The target is the FAD assembly factor SdhE from Stenotrophomonas.

Target sequence: MEEDVLVKKLRWRCRRGMRELDQLFGRYLDREWPTAPTEEREVFLFLLDCEDDKLWRWFMGYEQCPHVHAVPLLNKIGALPA

Starting antibody Fv, numbered sequentially along each chain: VH: QVQLVQSGAEVKKPGASVKVSCKASGYTSFDYTFHWVRQAPGQGLEWIGKIFPLIEYIHFNQKFEDRATLTVDRSTSTVYMELSSLRSEDTAVYYCAKRGLDDILYWGQGTTVTVSS VL: DIQMTQSPSSLSASVGDRVTITCRTSGNVNDRLAWYQQKPGKAPKLLIYNADFLADAVPSRFSGSGSGTDYTLTISSLQPEDFATYYCQHWGREPGTFGGGTKVEIK

Predicted starting complex, target first:
Amino acid sequence: MEEDVLVKKLRWRCRRGMRELDQLFGRYLDREWPTAPTEEREVFLFLLDCEDDKLWRWFMGYEQCPHVHAVPLLNKIGALPA
Amino acid sequence: QVQLVQSGAEVKKPGASVKVSCKASGYTSFDYTFHWVRQAPGQGLEWIGKIFPLIEYIHFNQKFEDRATLTVDRSTSTVYMELSSLRSEDTAVYYCAKRGLDDILYWGQGTTVTVSS
Amino acid sequence: DIQMTQSPSSLSASVGDRVTITCRTSGNVNDRLAWYQQKPGKAPKLLIYNADFLADAVPSRFSGSGSGTDYTLTISSLQPEDFATYYCQHWGREPGTFGGGTKVEIK
């Protein structure tokens, strides 16, 4: 699959209907995904499967993410400049 | 192109276990989730569970949680599904499927498991 | 879990007919819905992904439509090779679940 087609399909999955999540995932997809290592890419796909309410609480720090393997990526995404 | 090759057909007695393998090859052969789905004769598709191979995160359909095990051997790019305490109702074709980035499933050829006394 | 209700469970049609199959979900799946074709003894084959995108090498007589909780697969002019069972499947929430299937039979 061509990388630009792949990114377009991933962007479709990044559209959650919640503006703040759309922006967080969109920044990662634009800035970090192209050079992300394979394991980080898999963690990103795991996060895309999570519920929006959970994701929002984790990004905002209202709740600690119970998935230890995902915490570094959550922090990385949340720290990306707007 | 992703290719999934499953182990051969199995005939088992009630109470036994079966372990089905699913070997992945092709581009990014192991970077995404793998799913196990079964289909009893004349029935629809039933999801068993999934595994994220690199982080080894596993989630099961509650129906199978007590009897199913998913494992991965990253050195051989192979995912395994084991189902224990087999009953005649477990007679089915068992499929592995790899979930692509666009929510597409790429299916293995299926493994027929027959449970009979 | 999101429940998937597929209609009809079976139908009989002739070559050249327009066939419509529906899939209703118990919750919004945000267009993350796929359609699969399955022939006896074969693994399911992807037809449509993300509600309305045609998969590679799938004939253009297949199309998908819908949003939210209501989705449709259409075969504009049924061909002899289209007699099969069709399944919808979603990834809107875990676990991704399948519809009960629609068997399309020759009349």

Binding has not been measured, and every structure and outcome here is a computed prediction.

What happens in the first trial, VH L101→N / VL R32→S? The leucine rests against target L6 and L45 and makes a backbone hydrogen bond to target R13. The arginine touches R13 and hydrogen-bonds to its backbone, close to the like charges of target R13 and R16.

Prediction: The pair ranks worse than the parent sequence, meaning the best design so far. VH N101 keeps only target L6, and VL S32 has no lasting contact. A polar amide may suit this hydrophobic patch poorly, but either swap could be responsible.

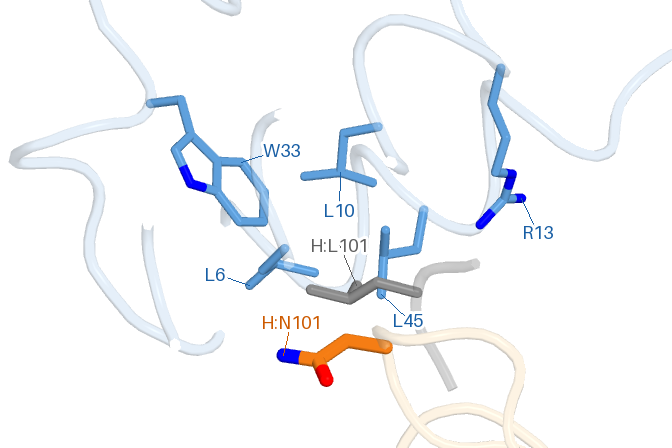
VH L101→N near target L6, L10, R13 and L45, with the old side chain gray, the new one orange and target residues blue. Dashes in these pictures mark polar contacts in a single prediction; only those that persist from model to model count as bonds in the text.

How does VH F52→I fare, where the phenylalanine in CDR-H2 lies against target E42 and F46?

Prediction: It underperforms in silico. The antibody cannot be placed reliably on the target, so there are no new contacts to interpret. Possibly a branched side chain is a poor substitute for a flat ring beside target F46.

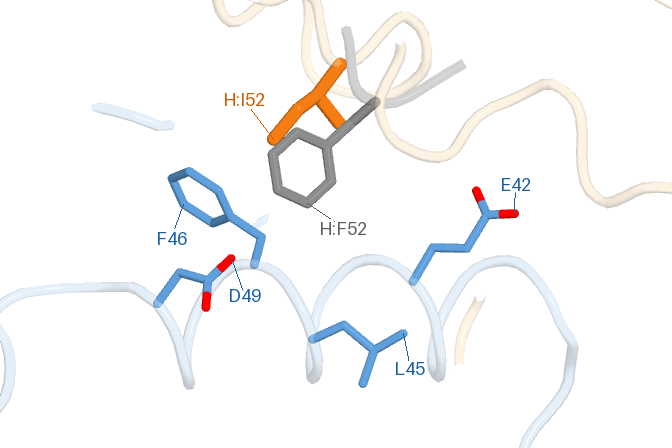
VH F52→I with target E42, L45, F46 and D49.

VH D103, in CDR-H3, forms a salt bridge with target R13. What does VH D103→G do?

Prediction: Predicted binding is much weaker, and no dependable binding mode emerges. Glycine removes a countercharge to target R13 and may also make the loop more flexible.

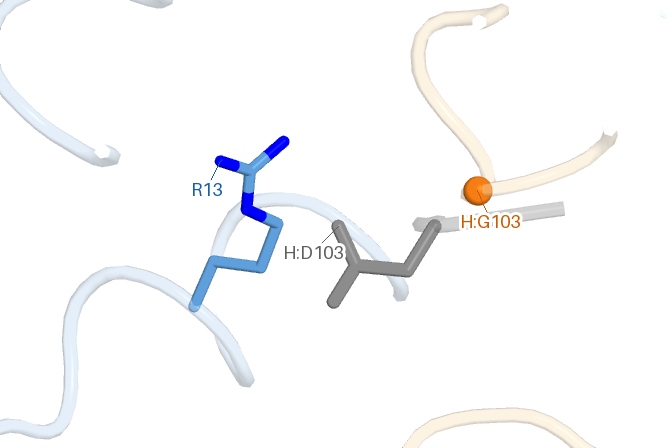
VH D103→G beside target R13.

What if VH F52→H puts histidine where the phenylalanine meets target E42 and F46?

Prediction: The swap is predicted to be tolerated, ranking about level, and is not adopted. VH H52 keeps target F46 but not E42, and VL D31 loses touch with target W12. Taken with the isoleucine trial, this suggests that a flat aromatic ring is what matters here.

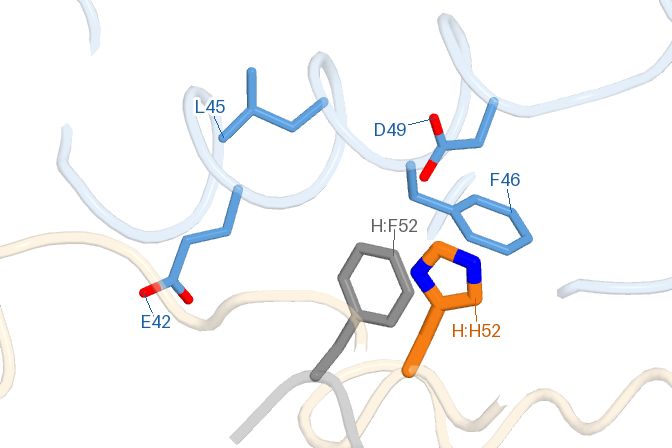
VH F52→H with target E42, L45, F46 and D49.

VH R99 forms a salt bridge with target D49 but sits near the like charge of target R13. How does the neutral swap VH R99→N compare?

Prediction: It ranks worse, and the modelled complex is too uncertain to read. The attraction to target D49 probably outweighs any repulsion from R13.

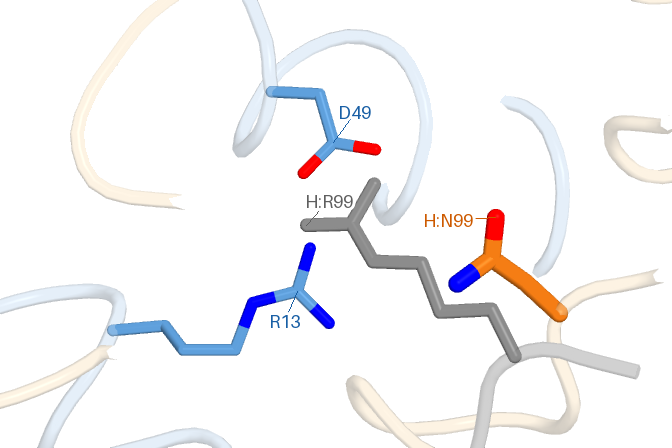
VH R99→N near target R13 and D49.

What comes of VH Y57→T, which replaces a CDR-H2 tyrosine resting on target F46 and H67?

Prediction: The variant is expected to be a weaker binder. Threonine keeps target F46 and touches and hydrogen-bonds to H69, but loses H67. The new bond apparently does not repay the loss of the broad ring surface.

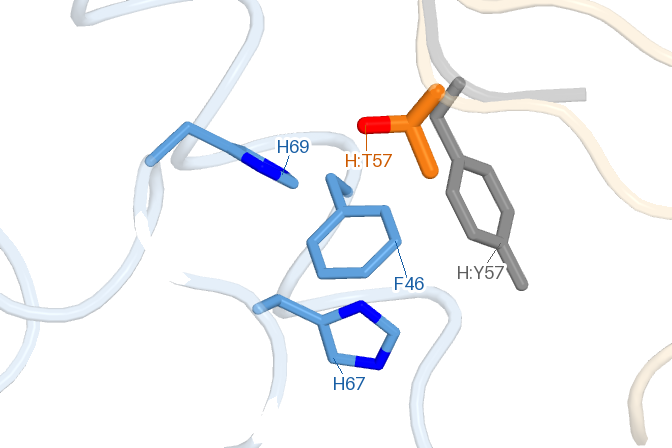
VH Y57→T with target F46, H67 and H69.

VH L54, in CDR-H2, lies along target E39 and E42. What is the effect of VH L54→N?

Prediction: Predicted binding is about unchanged, and the parent sequence stays. Asparagine touches and hydrogen-bonds to target E42 but leaves E39, while VH F52 loses target E42 and VL D31 loses target W12. A hydrogen bond to this acidic surface may roughly offset the lost packing.

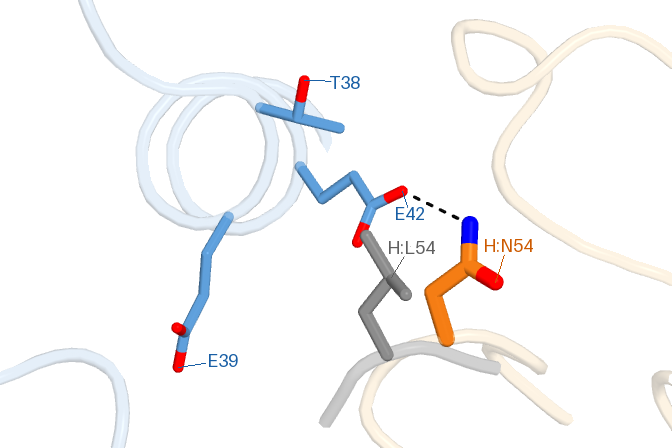
VH L54→N with target T38, E39 and E42.

How about VH Y32→R, at a CDR-H1 tyrosine that leans on target L45?

Prediction: This swap is predicted to be severely damaging. No reliable arrangement of the complex results, so the cause is uncertain, but a flexible, charged side chain is plausibly a poor cover for a hydrophobic leucine.

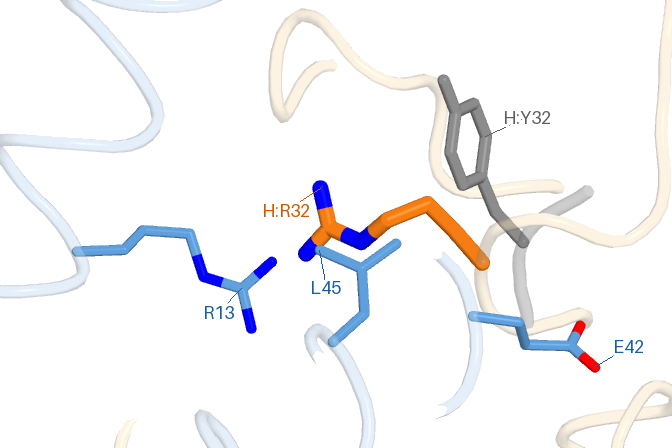
VH Y32→R, laid onto the earlier design's pose, with target R13, E42 and L45.

What does VH L101→V bring, given that the leucine contacts target L6 and L45 and bonds through the backbone to target R13?

Prediction: It outperforms the parent sequence in silico by a wide margin and is carried forward. Valine keeps those interactions and adds target M1 and L10, although VL D31 loses target W12. A compact hydrophobic side chain seems to settle between the target's helices better than leucine, while offering a nonpolar surface that asparagine lacks.

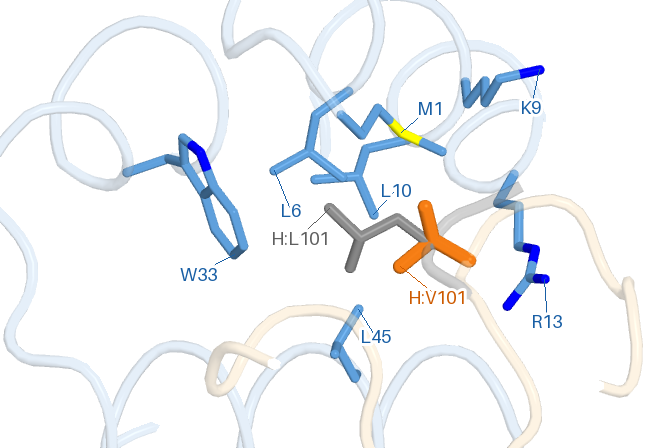
VH L101→V among target M1, L6, L10, R13 and L45.

Neither VH D31 in CDR-H1 nor VH G100 in CDR-H3 contacts the target consistently. What follows from VH D31→V / VH G100→E?

Prediction: The pair ranks better and joins the parent sequence. VH V31 grazes target E42 and L45, VH E100 just reaches target M1, and the salt bridge from framework VH R74 to target E39, seen in the starting design, returns. Removing a negative charge near target E42 may help, but the direct contacts are slight and neither swap can be credited alone.

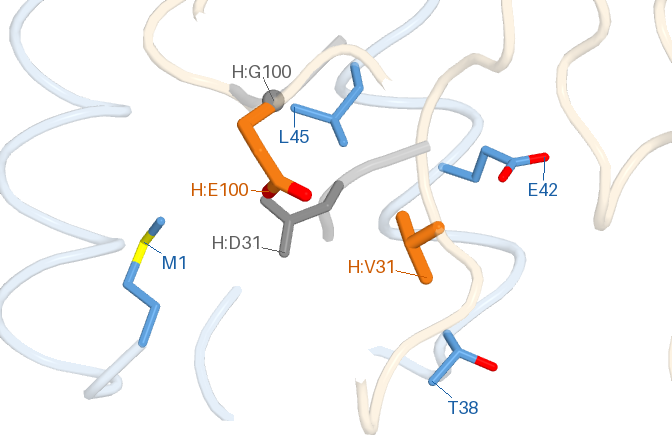
VH D31→V / VH G100→E, with the old binder laid onto the new pose, near target M1, T38, E42 and L45.

VH I55 now touches target E42, V43 and H69, with a backbone hydrogen bond to E42. What happens when VH I55→V shortens it by a carbon?

Prediction: Predicted binding is weaker. Valine trades those contacts for target F46, and VH Y57 loses contact with target H69. The extra reach of isoleucine probably helps seat CDR-H2.

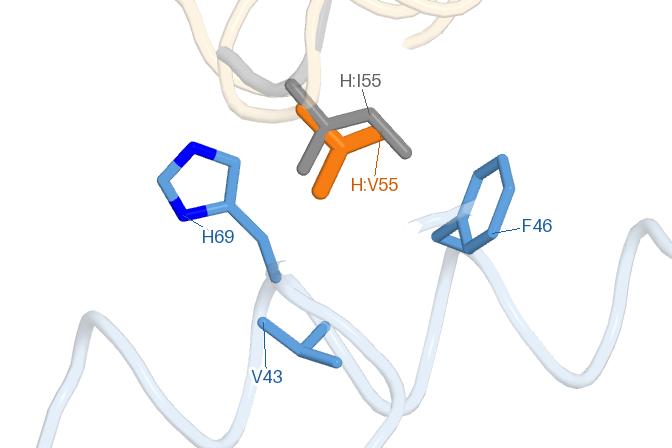
VH I55→V, with the old binder laid onto the new pose, near target V43, F46 and H69.

How does VH P53→V / VL E94→K turn out? The CDR-H2 proline only brushes target E42, and the CDR-L3 glutamate sits near the like charge of target D49.

Prediction: The pair ranks far worse. VH V53 makes a backbone hydrogen bond to target E42, and VL K94 finds no stable partner. Despite some new packing elsewhere, VH Y32 loses target L45 and the hydrogen bonds it makes in the parent sequence to target R13 and D49. Replacing proline may disturb the neighboring loops, though the lysine could also contribute.

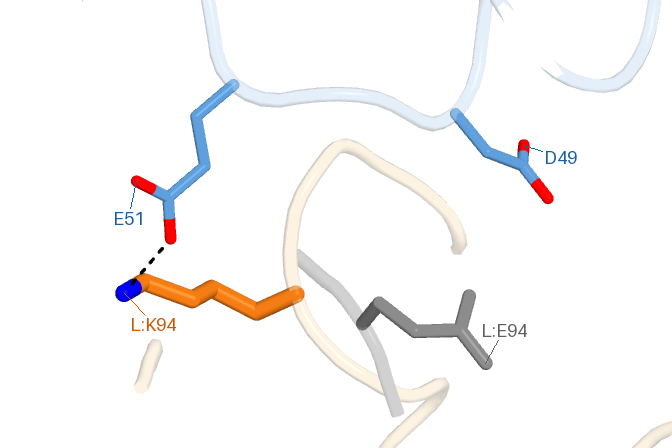
VL E94→K near target D49 and E51.

VH D102, in CDR-H3, lies against target K9 and forms a salt bridge with it. What does VH D102→W change?

Prediction: The variant is expected to be a much weaker binder. Tryptophan touches target K9 and W12, but the salt bridge is gone and VH V101 loses target L45. Added bulk seems a poor trade for the charge pair and may unseat the adjacent valine.

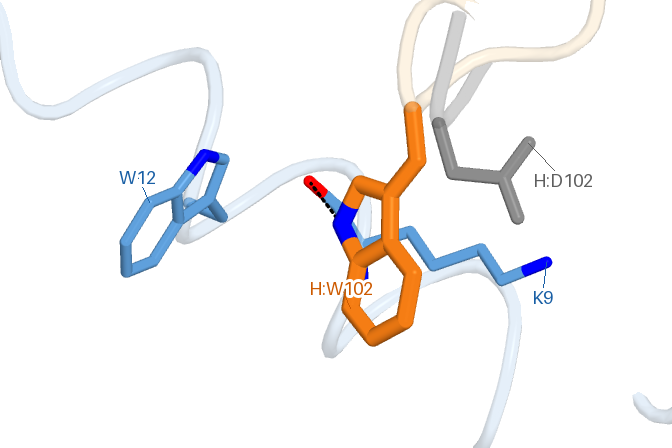
VH D102→W with target K9 and W12.

What about VH I55→K, replacing the isoleucine that meets target E42, V43 and H69?

Prediction: It underperforms heavily in silico. Lysine retains only target H69, and the antibody shifts on the target. Some contacts form elsewhere, but VH Y32, F52 and L54 lose interactions with target R13, E42 and T38, respectively. Together with the valine trial, this points to a need for both hydrophobicity and sufficient size.

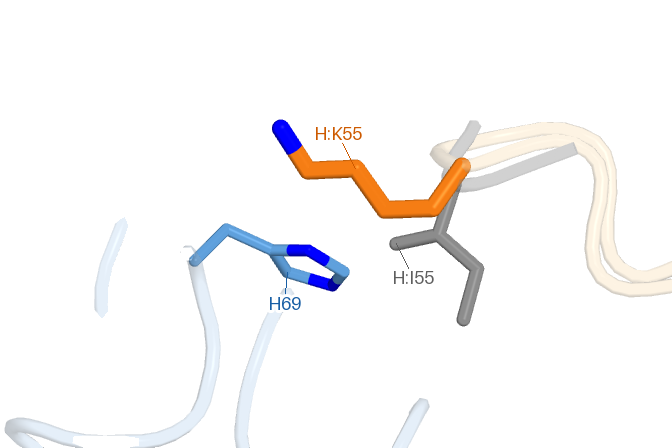
VH I55→K, with the old binder laid onto the new pose, beside target H69.

VL N50, in CDR-L2, makes only glancing contact with target W12. How does VL N50→S compare?

Prediction: The swap is predicted to be advantageous and enters the parent sequence. Serine has no persistent contact with the target, so the contacts do not explain the gain.

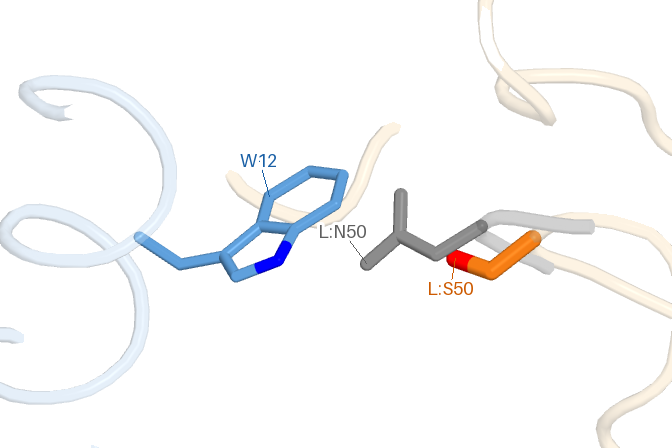
VL N50→S near target W12.

What results from VH Y57→D / VH R99→H? The tyrosine covers target F46 and H67, and the arginine pairs with target D49 while lying near target R13.

Prediction: Predicted binding is much weaker. VH D57 keeps only target F46, and VH H99 makes no steady contact. VL R32 picks up a salt bridge to target D49, but VH D102 loses its bridge to target K9, among other losses. Both swaps may contribute, since earlier single swaps at each position also rank worse.

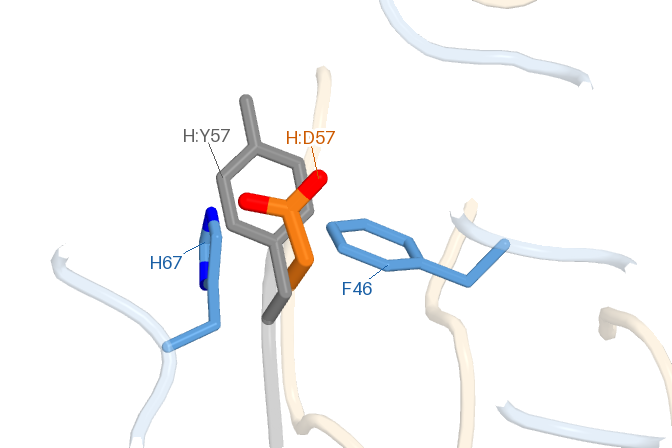
VH Y57→D, with the old binder laid onto the new pose, near target F46 and H67.

VH L54 now spans target T38, E39 and E42, with a backbone hydrogen bond to E42. How does VH L54→E fare?

Prediction: It ranks far worse. Glutamate still touches target E42 but sets like charges side by side. VL R32 and R93 gain salt bridges to target D49 and E51, while VH V31, Y32 and V101 each lose an interaction. Since neutral asparagine is tolerated here in an earlier parent sequence, the likely problem is negative charge more than polarity.

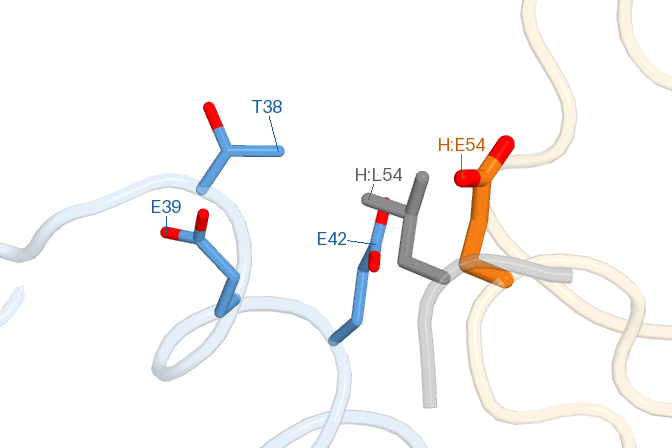
VH L54→E with target T38, E39 and E42.

Which design ranks best overall?

It carries VH D31→V / VH G100→E / VH L101→V / VL N50→S. Its interface is modelled with confidence, and it is expected to be a much stronger binder than the starting design.

Final sequence: VH: QVQLVQSGAEVKKPGASVKVSCKASGYTSFVYTFHWVRQAPGQGLEWIGKIFPLIEYIHFNQKFEDRATLTVDRSTSTVYMELSSLRSEDTAVYYCAKREVDDILYWGQGTTVTVSS VL: DIQMTQSPSSLSASVGDRVTITCRTSGNVNDRLAWYQQKPGKAPKLLIYSADFLADAVPSRFSGSGSGTDYTLTISSLQPEDFATYYCQHWGREPGTFGGGTKVEIK

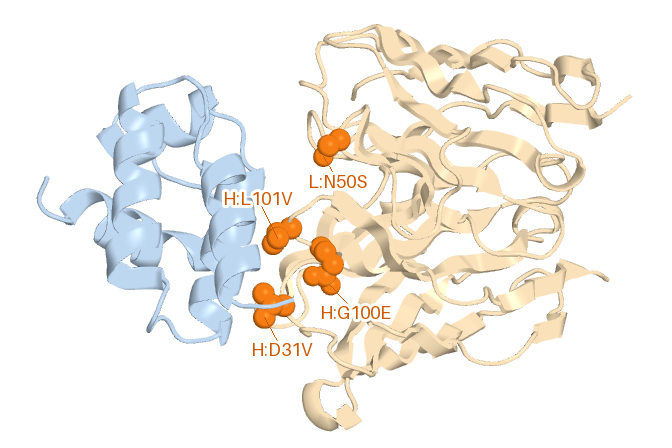
The whole final complex, with the target pale blue, the binder pale orange and side chains that differ from the start as orange spheres.

What does this target want from a binder?

The predictions favor an interface carried mainly by VH, with hydrophobic packing flanked by complementary charges. The clearest gain comes from a compact hydrophobic residue, valine, at VH 101, against target M1, L6, K9, L10 and L45. Nearby, tyrosine at VH 32 both covers target L45 and hydrogen-bonds to target R13 and D49. Around target F46, H67 and H69, the preferred residues are a ring at VH 52, isoleucine at VH 55 and tyrosine at VH 57. VH 54 faces the target's acidic E39 and E42 and accepts uncharged leucine or asparagine.

The favored charge pairs are VH R99 with target D49 and VH D102 with target K9. VH R74 also pairs with target E39, though no trial tests it. Aspartate at VH 103 appears worth keeping, even though its initial bridge to target R13 is not among the final contacts. VH V31 and E100 are favored as a pair, and serine at VL 50 for reasons that remain unclear.

The predictions argue against a negative charge at VH 54, a positive charge at VH 32 or 55, smaller nonaromatic side chains at VH 52, 55 or 57, and giving up a salt bridge for bulk. They also disfavor VH L101→N / VL R32→S and VH P53→V / VL E94→K, each tested only as a pair. Relieving a nearby like charge, or adding a contact, is not by itself enough to improve predicted binding.